The target is a redox-active disulfide protein from Methanobrevibacter: MVYKVEVFTSPTCPHCPGAVRLVEKAKEELGDALDVTIYNTAEAEAMEIARKYHIMYVPTIIIDGEIKFQGAPSYDELMAELK

The starting binder is a nanobody (VHH): QVQLQESGGGLVQPGGSLRLSCAASGSISSIDVMGWYRQTPGNQRELVATISSGGSTNYADSLKGRFTISRENAENTVYLQMNSLKPEDTAIYYCKYFAEEPGHRLAEYWGQGTQVTVSS

In silico complex, binder last:
Amino acid sequence: MVYKVEVFTSPTCPHCPGAVRLVEKAKEELGDALDVTIYNTAEAEAMEIARKYHIMYVPTIIIDGEIKFQGAPSYDELMAELK
Amino acid sequence: QVQLQESGGGLVQPGGSLRLSCAASGSISSIDVMGWYRQTPGNQRELVATISSGGSTNYADSLKGRFTISRENAENTVYLQMNSLKPEDTAIYYCKYFAEEPGHRLAEYWGQGTQVTVSS
């Protein structure tokens, strides 16, 4: 089973680097079980994807097409969604 | 607050050209995305083209080669050059401004729209 993890960020978002680091740590531990994509909402293509998901805040973590976190979670909270 | 002023719409014959412009004013971010969406009666707004302050672009696949987006960052203005216009391009064209605001909120603003009509 592969989880699709999408992280939405912006260049000026102070909590976004922390959220990215948590997802990258999860990828190191779970390997091929995670498919991770990091989006920068300052880019035109990523902004359109964020609009279609109705994302209102950064960082936002989407897992399998659903918003799971708005803001950076704890590592334990993140891993609970990834079993 | 961001205000958007669209211009350049109108009536044109098939095969003709129009250039839309949209000037943004107010609380403008140095990192933003601007562009154009269009809407026909009974349908949702659909992407036409967007461009970031850094120059990245996004186009609807069906409009590639006919429509070109550009911007003047010093004046916070985006332009849409529309060539080889067809009757199916008839729509209200809306300017959009998108940026992160304080509090890490992603904000979007829409213009009031400008009508483009392609008819013989």

Residues are numbered sequentially along each chain, not by an antibody scheme. All structures and changes in binding described here are computer predictions rather than measurements.

The target site has a helical face, where Ala44 and Met47 lie among the charged Glu45, Glu48 and Arg51. Loops supply the rest: Ser10 to Pro14, Thr41 to Glu43, and Ile55 to Val58. The nanobody meets the helix with all three CDRs and framework Tyr37, while CDR3 also pairs its backbone with target Met56 and Val58. Each variant is built on the current lead, the best design so far, and compared with it.

## Variant 1: Positions 50, 56 and 57

In CDR2, the mutations are Thr50 to Ser, Ser56 to Met and Thr57 to Ile. Predicted affinity falls sharply.

In the lead, Thr50 rests against target Met47, Ser56 hydrogen-bonds to the backbone of target Ala44, and Thr57 grazes that alanine. Serine at 50 has one less methyl group for packing, and methionine at 56 replaces a small hydroxyl with a long nonpolar chain. Either could matter, but the variant has no reliable binding pose to inspect.

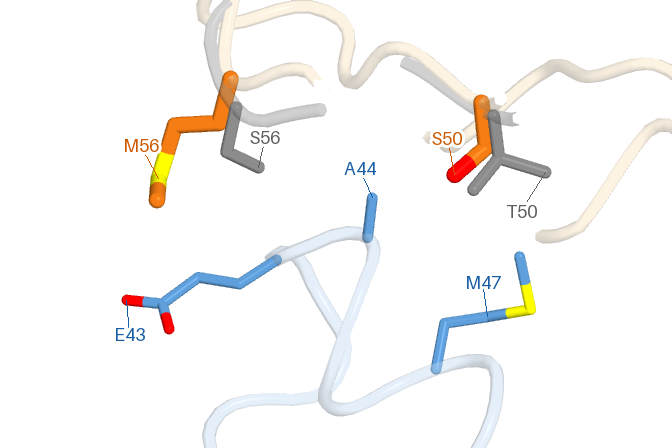
Ser56 to Met and Thr50 to Ser, with old side chains gray, new ones orange, and target Glu43, Ala44 and Met47 blue. Only one of the repeated predictions is pictured each time, with dashes for its possible hydrogen bonds; the text follows the consensus of the predictions, so the two can differ.

## Variant 2: Position 56

Mutating only Ser56 to Trp produces a large fall in predicted affinity.

The complex can no longer be modelled with confidence. Serine approaches closely enough to bond with the target backbone at Ala44, so a reasonable inference is that a bulky indole does not fit there.

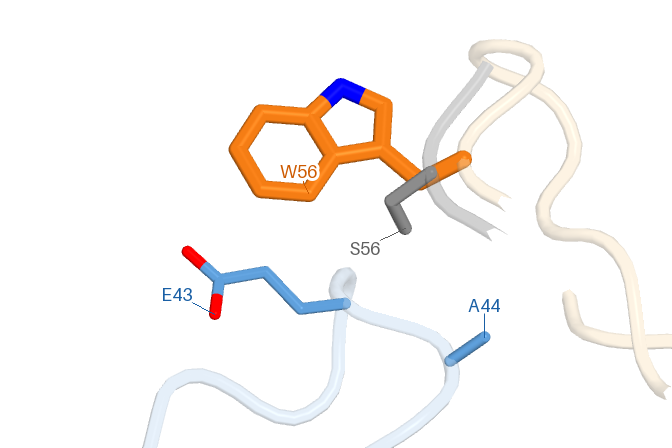
Ser56 to Trp beside target Glu43 and Ala44.

## Variant 3: Positions 32, 57 and 106

With Asp32 to Tyr, Thr57 to Pro and Leu106 to Phe, one in each CDR, predicted affinity falls steeply.

Asp32 and Thr57 are peripheral, whereas Leu106 nestles among target Ile55, Met56 and Val58 and shares a backbone hydrogen bond with that methionine. A rigid ring might fit poorly there, or proline might distort CDR2. Without a trustworthy pose, the cause stays open.

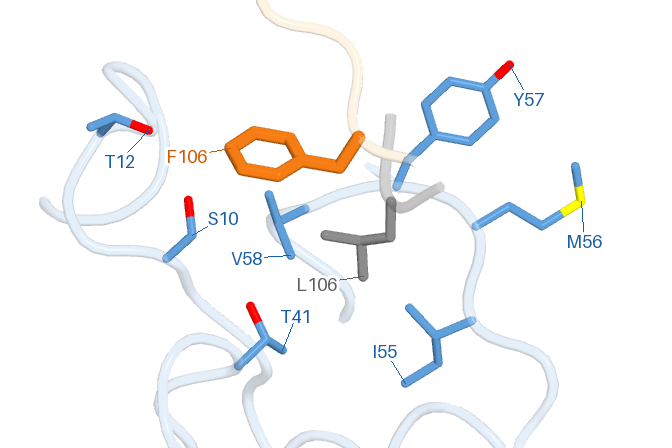
Leu106 to Phe, overlaid on the lead's pose, near target Ile55, Met56 and Val58.

## Variant 4: Positions 96 and 104

CDR3 takes Lys96 to Glu and His104 to Val, and predicted affinity falls far below the lead's.

Reversing the charge looks attractive because Lys96 sits near the positive target Arg51. However, the lysine also lies against target Met47, and His104 contacts target Pro14 and Val58, bonding to the latter through its backbone. No convincing complex emerges, so the charge reversal cannot be judged separately.

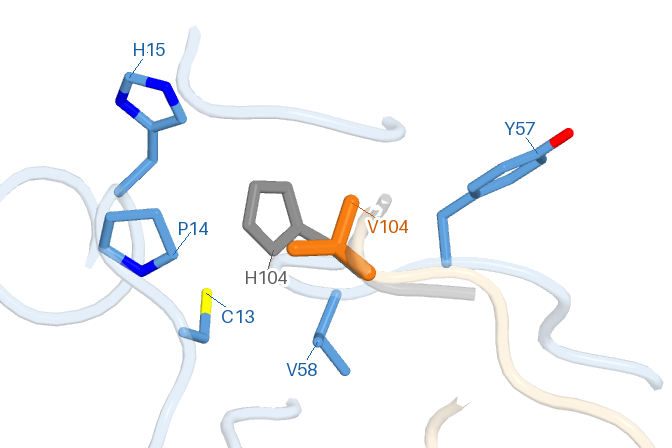
His104 to Val with target Cys13, Pro14, Tyr57 and Val58.

## Variant 5: Position 98

A single CDR3 mutation, Phe98 to His, makes predicted affinity rise.

Phenylalanine contacts target Met47; histidine keeps that contact and also reaches target Arg51, although binder Lys96 loses its packing against the methionine. A smaller, more polar side chain may suit this boundary between nonpolar and charged surface. This variant becomes the current lead.

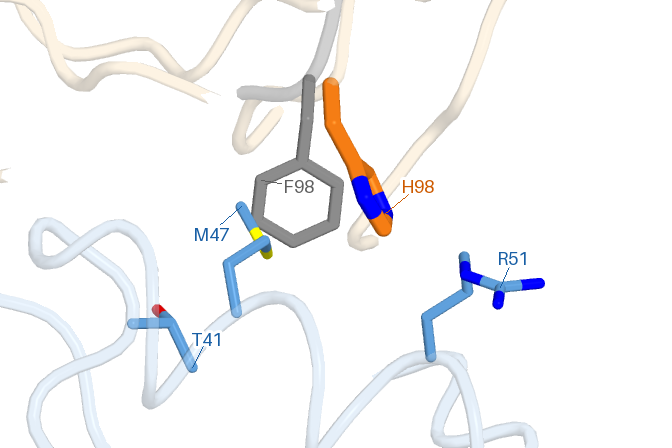
Phe98 to His near target Thr41, Met47 and Arg51.

## Variant 6: Positions 100 and 104

Glu100 to Tyr and His104 to Tyr, both in CDR3, bring a sharp fall in predicted affinity.

The Glu100 carboxylate is well suited to its hydrogen bonds with target Ser10 and Thr12, and tyrosine would struggle to reproduce both. The second mutation enlarges the ring beside target Pro14. Either may contribute, but the new pose is too uncertain to tell.

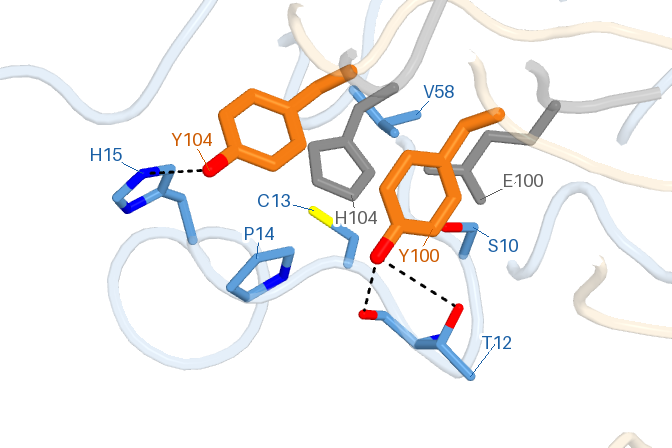
Glu100 to Tyr and His104 to Tyr with target Ser10, Thr12, Pro14 and Val58.

## Variant 7: Positions 56, 98 and 105

This variant combines Ser56 to Thr, His98 to Phe and Arg105 to Phe. Its predicted affinity falls markedly.

Restoring Phe98 undoes the earlier gain. Threonine also adds a branch beside target Ala44, and CDR3 loses the arginine that lies against target Tyr57. The nanobody finds no dependable placement, and the reversion need not be the whole explanation.

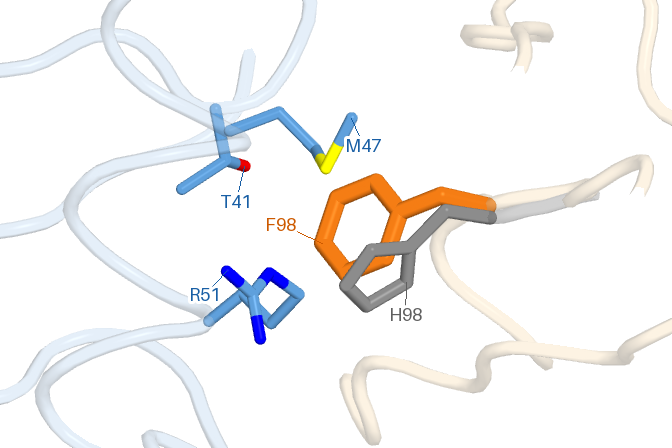
His98 to Phe near target Thr41, Met47 and Arg51.

## Variant 8: Positions 52, 96 and 104

After Ser52 to Ile, Lys96 to Arg and His104 to Ile, predicted affinity falls a long way.

Ser52 in CDR2 skims target residues 42 to 44, where isoleucine may be too large. Arginine preserves the positive charge near target Arg51, and position 104 again receives a branched side chain beside its backbone bond. These are only possible causes, since no clear binding mode appears.

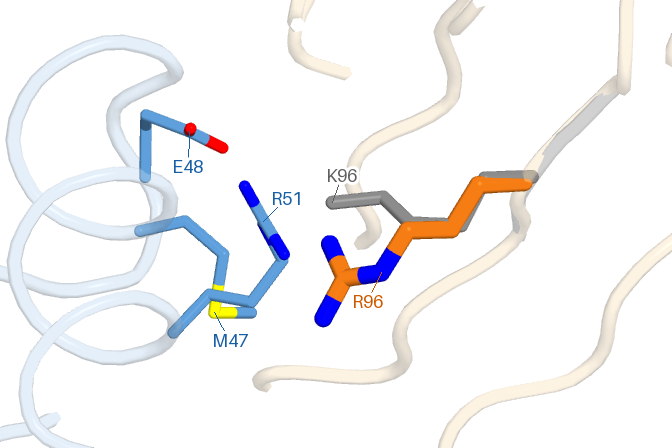
Lys96 to Arg, overlaid on the lead's pose, with target Met47, Glu48 and Arg51.

## Variant 9: Positions 98 and 104

His98 to Met is paired with His104 to Gly, and predicted affinity rises.

Met98 offers a flexible nonpolar partner for target Met47, though it gives up the contact with target Arg51. Gly104 loses the packing against target Pro14 yet keeps the backbone bond to target Val58. Elsewhere, binder Glu100 now touches that valine, and binder Tyr37 loses a hydrogen bond to the arginine.

Glycine may let the loop settle more comfortably, but neither mutation is tested alone. Both are carried forward.

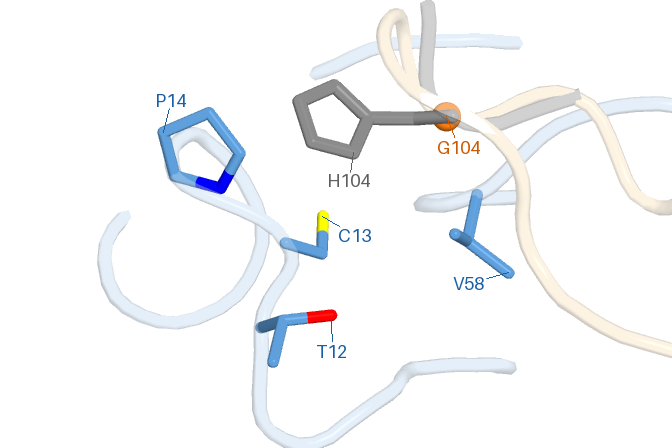
His104 to Gly with target Thr12, Cys13, Pro14 and Val58.

## Variant 10: Positions 52, 56 and 106

The mutations are Ser52 to Asn, Ser56 to Arg and Leu106 to His. Predicted affinity falls heavily.

In the current lead, Ser52 rests on target Glu43, and Ser56 hydrogen-bonds to both that glutamate and the target Ala44 backbone. Arginine offers a complementary charge but much more bulk, while histidine brings polarity to leucine's nonpolar patch of target Met47, Met56 and Val58. The pose is unresolved, leaving both explanations tentative.

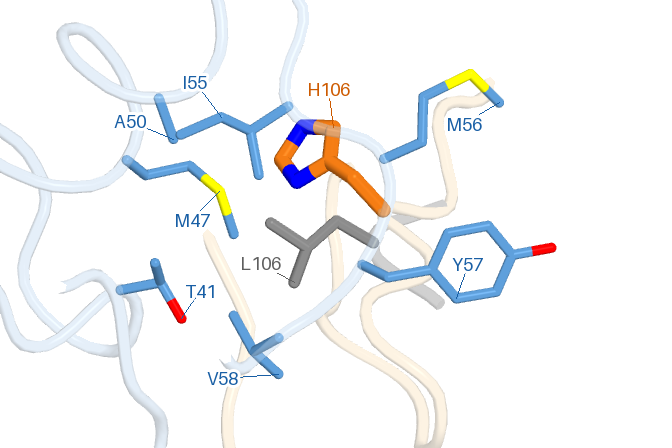
Leu106 to His, overlaid on the lead's pose, among target Met47, Ile55, Met56 and Val58.

## Variant 11: Position 56

On its own, Ser56 to Tyr causes predicted affinity to fall sharply.

Tyrosine retains a hydroxyl but holds it at the far end of a ring, probably too distant to replace serine's bonds to target Glu43 and Ala44. As with tryptophan, no credible complex forms, which suggests limited room.

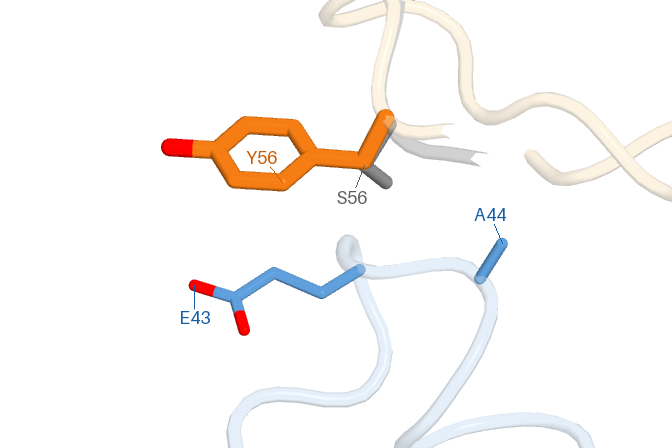
Ser56 to Tyr beside target Glu43 and Ala44.

## Variant 12: Positions 31, 52 and 105

Together, Ile31 to Phe, Ser52 to Lys and Arg105 to Lys give a large fall in predicted affinity.

Ile31 in CDR1 lies against target Pro11 and Ala42, and Ser52 against target Glu43, so both replacements add bulk at existing contacts. Lys105 keeps the charge but lacks arginine's flat guanidinium group, a potential partner for target Tyr57. The modelled placement is too doubtful to separate these effects.

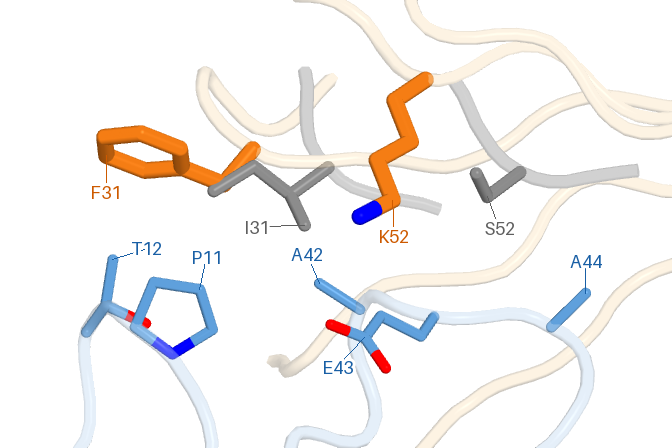
Ile31 to Phe and Ser52 to Lys with target Pro11, Ala42 and Glu43.

## Variant 13: Positions 56, 58 and 106

Here Ser56 to Thr accompanies Asn58 to Tyr and Leu106 to Tyr. Predicted affinity falls steeply.

Both tyrosines add contacts: Tyr58 in CDR2 reaches target Glu48, and Tyr106 hydrogen-bonds to target Thr41. But the nanobody shifts, Thr56 lacks the bond to target Glu43, and target Val58 loses both its backbone bond with Gly104 and its contact with Glu100. The new interactions apparently cannot compensate for disturbing the existing fit.

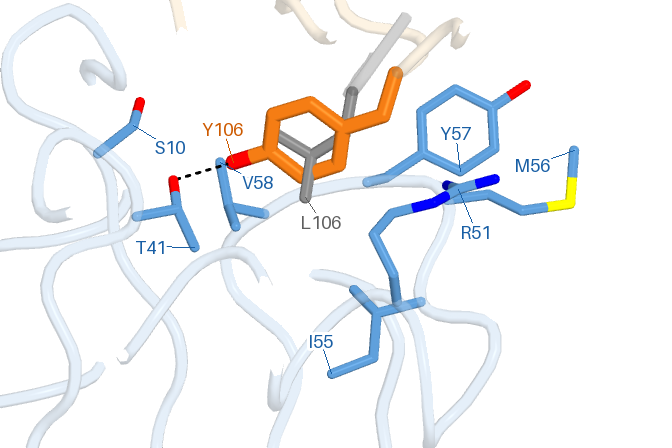
Leu106 to Tyr among target Thr41, Ile55, Met56 and Val58.

## Variant 14: Positions 52, 57 and 103

With Ser52 to Ala, Thr57 to Val and Gly103 to Val, predicted affinity rises.

Ala52 still rests on target Glu43, and Val57 only brushes target Ala44, as threonine does. The clearest difference is in CDR3: glycine at 103 scarcely reaches target Tyr57, whereas valine packs against target Thr12. Binder Glu100 meanwhile loses its contact with target Val58. The added packing could explain the gain, though it is not isolated. All three mutations enter the current lead.

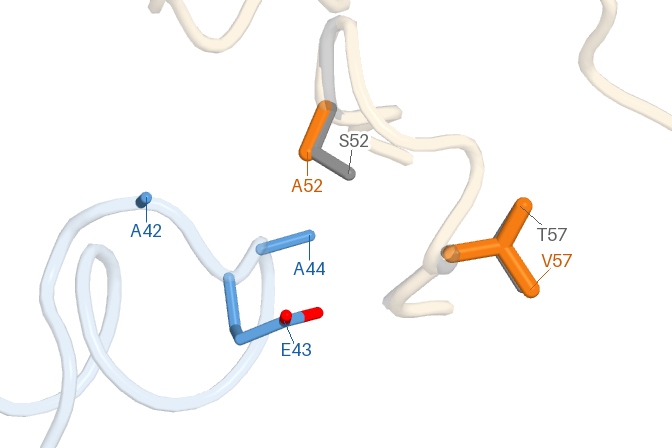
Ser52 to Ala and Thr57 to Val near target Ala42, Glu43 and Ala44.

## Variant 15: Positions 56, 57 and 106

Ser56 to His, Val57 to Ala and Leu106 to Thr result in a severe fall in predicted affinity.

Histidine puts another ring where serine bonds to target Glu43 and Ala44. Threonine is shorter and more polar than leucine, and probably covers target Met47, Ile55 and Met56 less well. There is no reliable structure to confirm either idea.

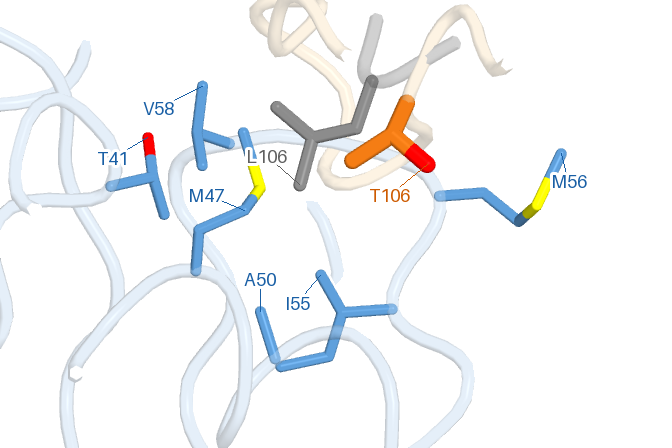
Leu106 to Thr, overlaid on the lead's pose, with target Met47, Ile55 and Met56.

## Variant 16: Position 104

The sole mutation is Gly104 to Thr, and predicted affinity falls sharply.

The backbone bond to target Val58 survives, but binder Leu106 loses contact with target Met47. That modest change does not fully explain so large a fall. A branched residue may restrict a loop shape that glycine adopts easily.

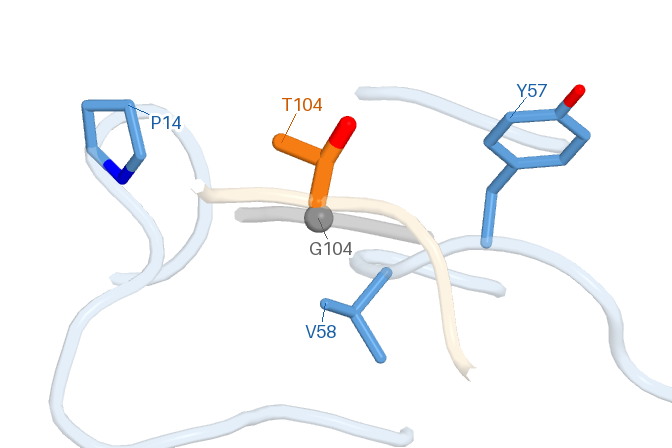
Gly104 to Thr beside target Pro14, Tyr57 and Val58.

## Variant 17: Positions 56 and 105

When Ser56 to Thr is combined with Arg105 to Phe, predicted affinity falls, though less than in the preceding variant.

Phe105 contacts target Met56 as well as Tyr57, and binder Ala52 gains packing against target Ala44. Thr56 keeps the bond to that alanine's backbone but again lacks the one to target Glu43. The cost could come from threonine's fit or from removing the arginine.

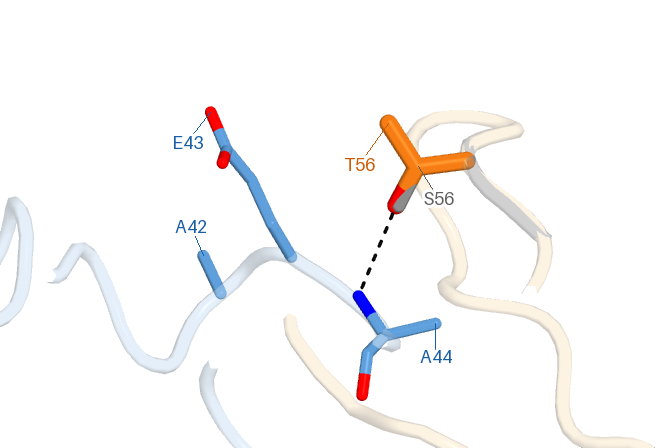
Ser56 to Thr near target Ala42, Glu43 and Ala44.

## Variant 18: Positions 31, 56 and 96

Ile31 to Gln, Ser56 to Gly and Lys96 to Ser leave predicted affinity essentially unchanged.

Gln31 only skims the target, and Gly56 forfeits serine's hydrogen bonds. Ser96 makes no stable contact but removes the positive charge near target Arg51, which now hydrogen-bonds to binder Tyr37 and touches Met98. Gains and losses may cancel, and the Ser56 bonds are evidently dispensable in this combination. The current lead is retained.

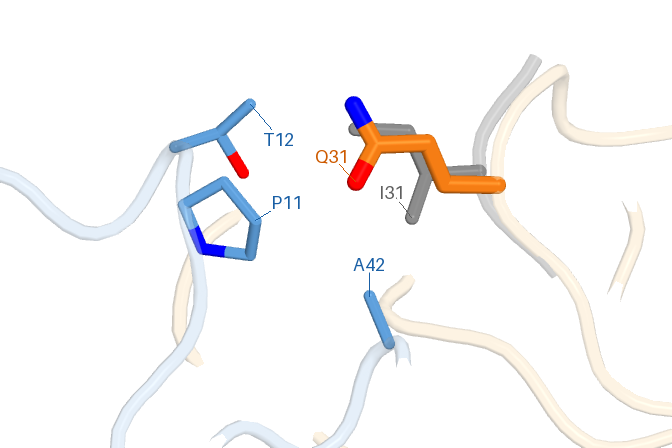
Ile31 to Gln with target Pro11, Thr12 and Ala42.

## Variant 19: Positions 33 and 104

Following Val33 to Ala and Gly104 to Tyr, predicted affinity falls greatly.

Val33 in CDR1 covers target Ala44 and Met47, and alanine offers less surface for that job. Tyrosine adds a large ring where CDR3 pairs with target Val58. Both could hurt, but the binding geometry is too uncertain to assign the loss.

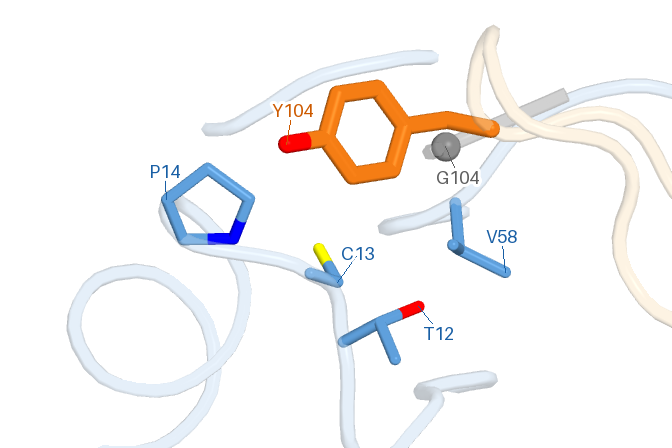
Gly104 to Tyr near target Thr12, Cys13, Pro14 and Val58.

## The resulting design

The best design overall is variant 14: QVQLQESGGGLVQPGGSLRLSCAASGSISSIDVMGWYRQTPGNQRELVATIASGGSVNYADSLKGRFTISRENAENTVYLQMNSLKPEDTAIYYCKYMAEEPVGRLAEYWGQGTQVTVSS

It carries Ser52 to Ala, Thr57 to Val, Phe98 to Met, Gly103 to Val and His104 to Gly. Its predicted affinity is far above that of the starting nanobody, and its interface is modelled with confidence.

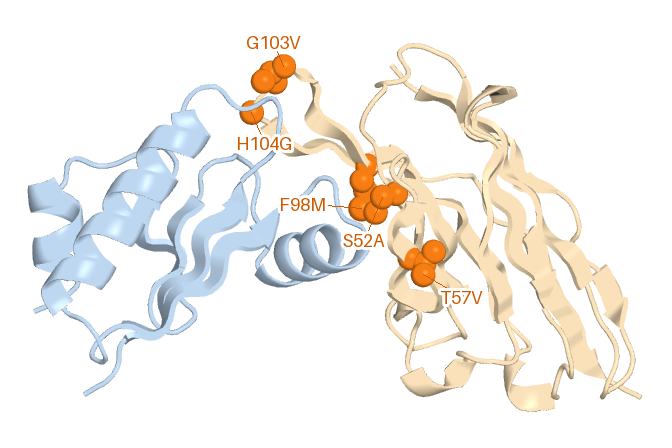
The final complex, with the target pale blue, the binder pale orange and side chains that differ from the start as orange spheres.

## What this target wants

On the target helix, the predictions favor moderate nonpolar side chains around Met47, supplied by binder Val33, Met98 and Leu106. The leucine also covers target Ile55 and Met56. Framework Tyr37 and Leu47 meet target Glu48, while binder Asn58 lies against target Ala44 and Glu45.

Along the target loops, the favored design bonds the backbones of binder Gly104 and Leu106 to target Val58 and Met56, respectively. It keeps a hydrogen-bond acceptor, Glu100, for target Ser10 and Thr12. Binder Ile31, Val103 and Arg105 add packing against target Ala42, Thr12 and Tyr57, in that order. Near target Glu43, small residues fare best: alanine or serine at binder position 52, and serine or possibly glycine at 56.

The clearest things to avoid, from single mutations, are large aromatic residues at binder position 56 and threonine in place of Gly104. Replacing Leu106 or enlarging position 52 also fares poorly, though always alongside other mutations. Overall, the predictions favor preserving the close CDR2 fit and the CDR3 backbone pairing over adding contacts with larger rings.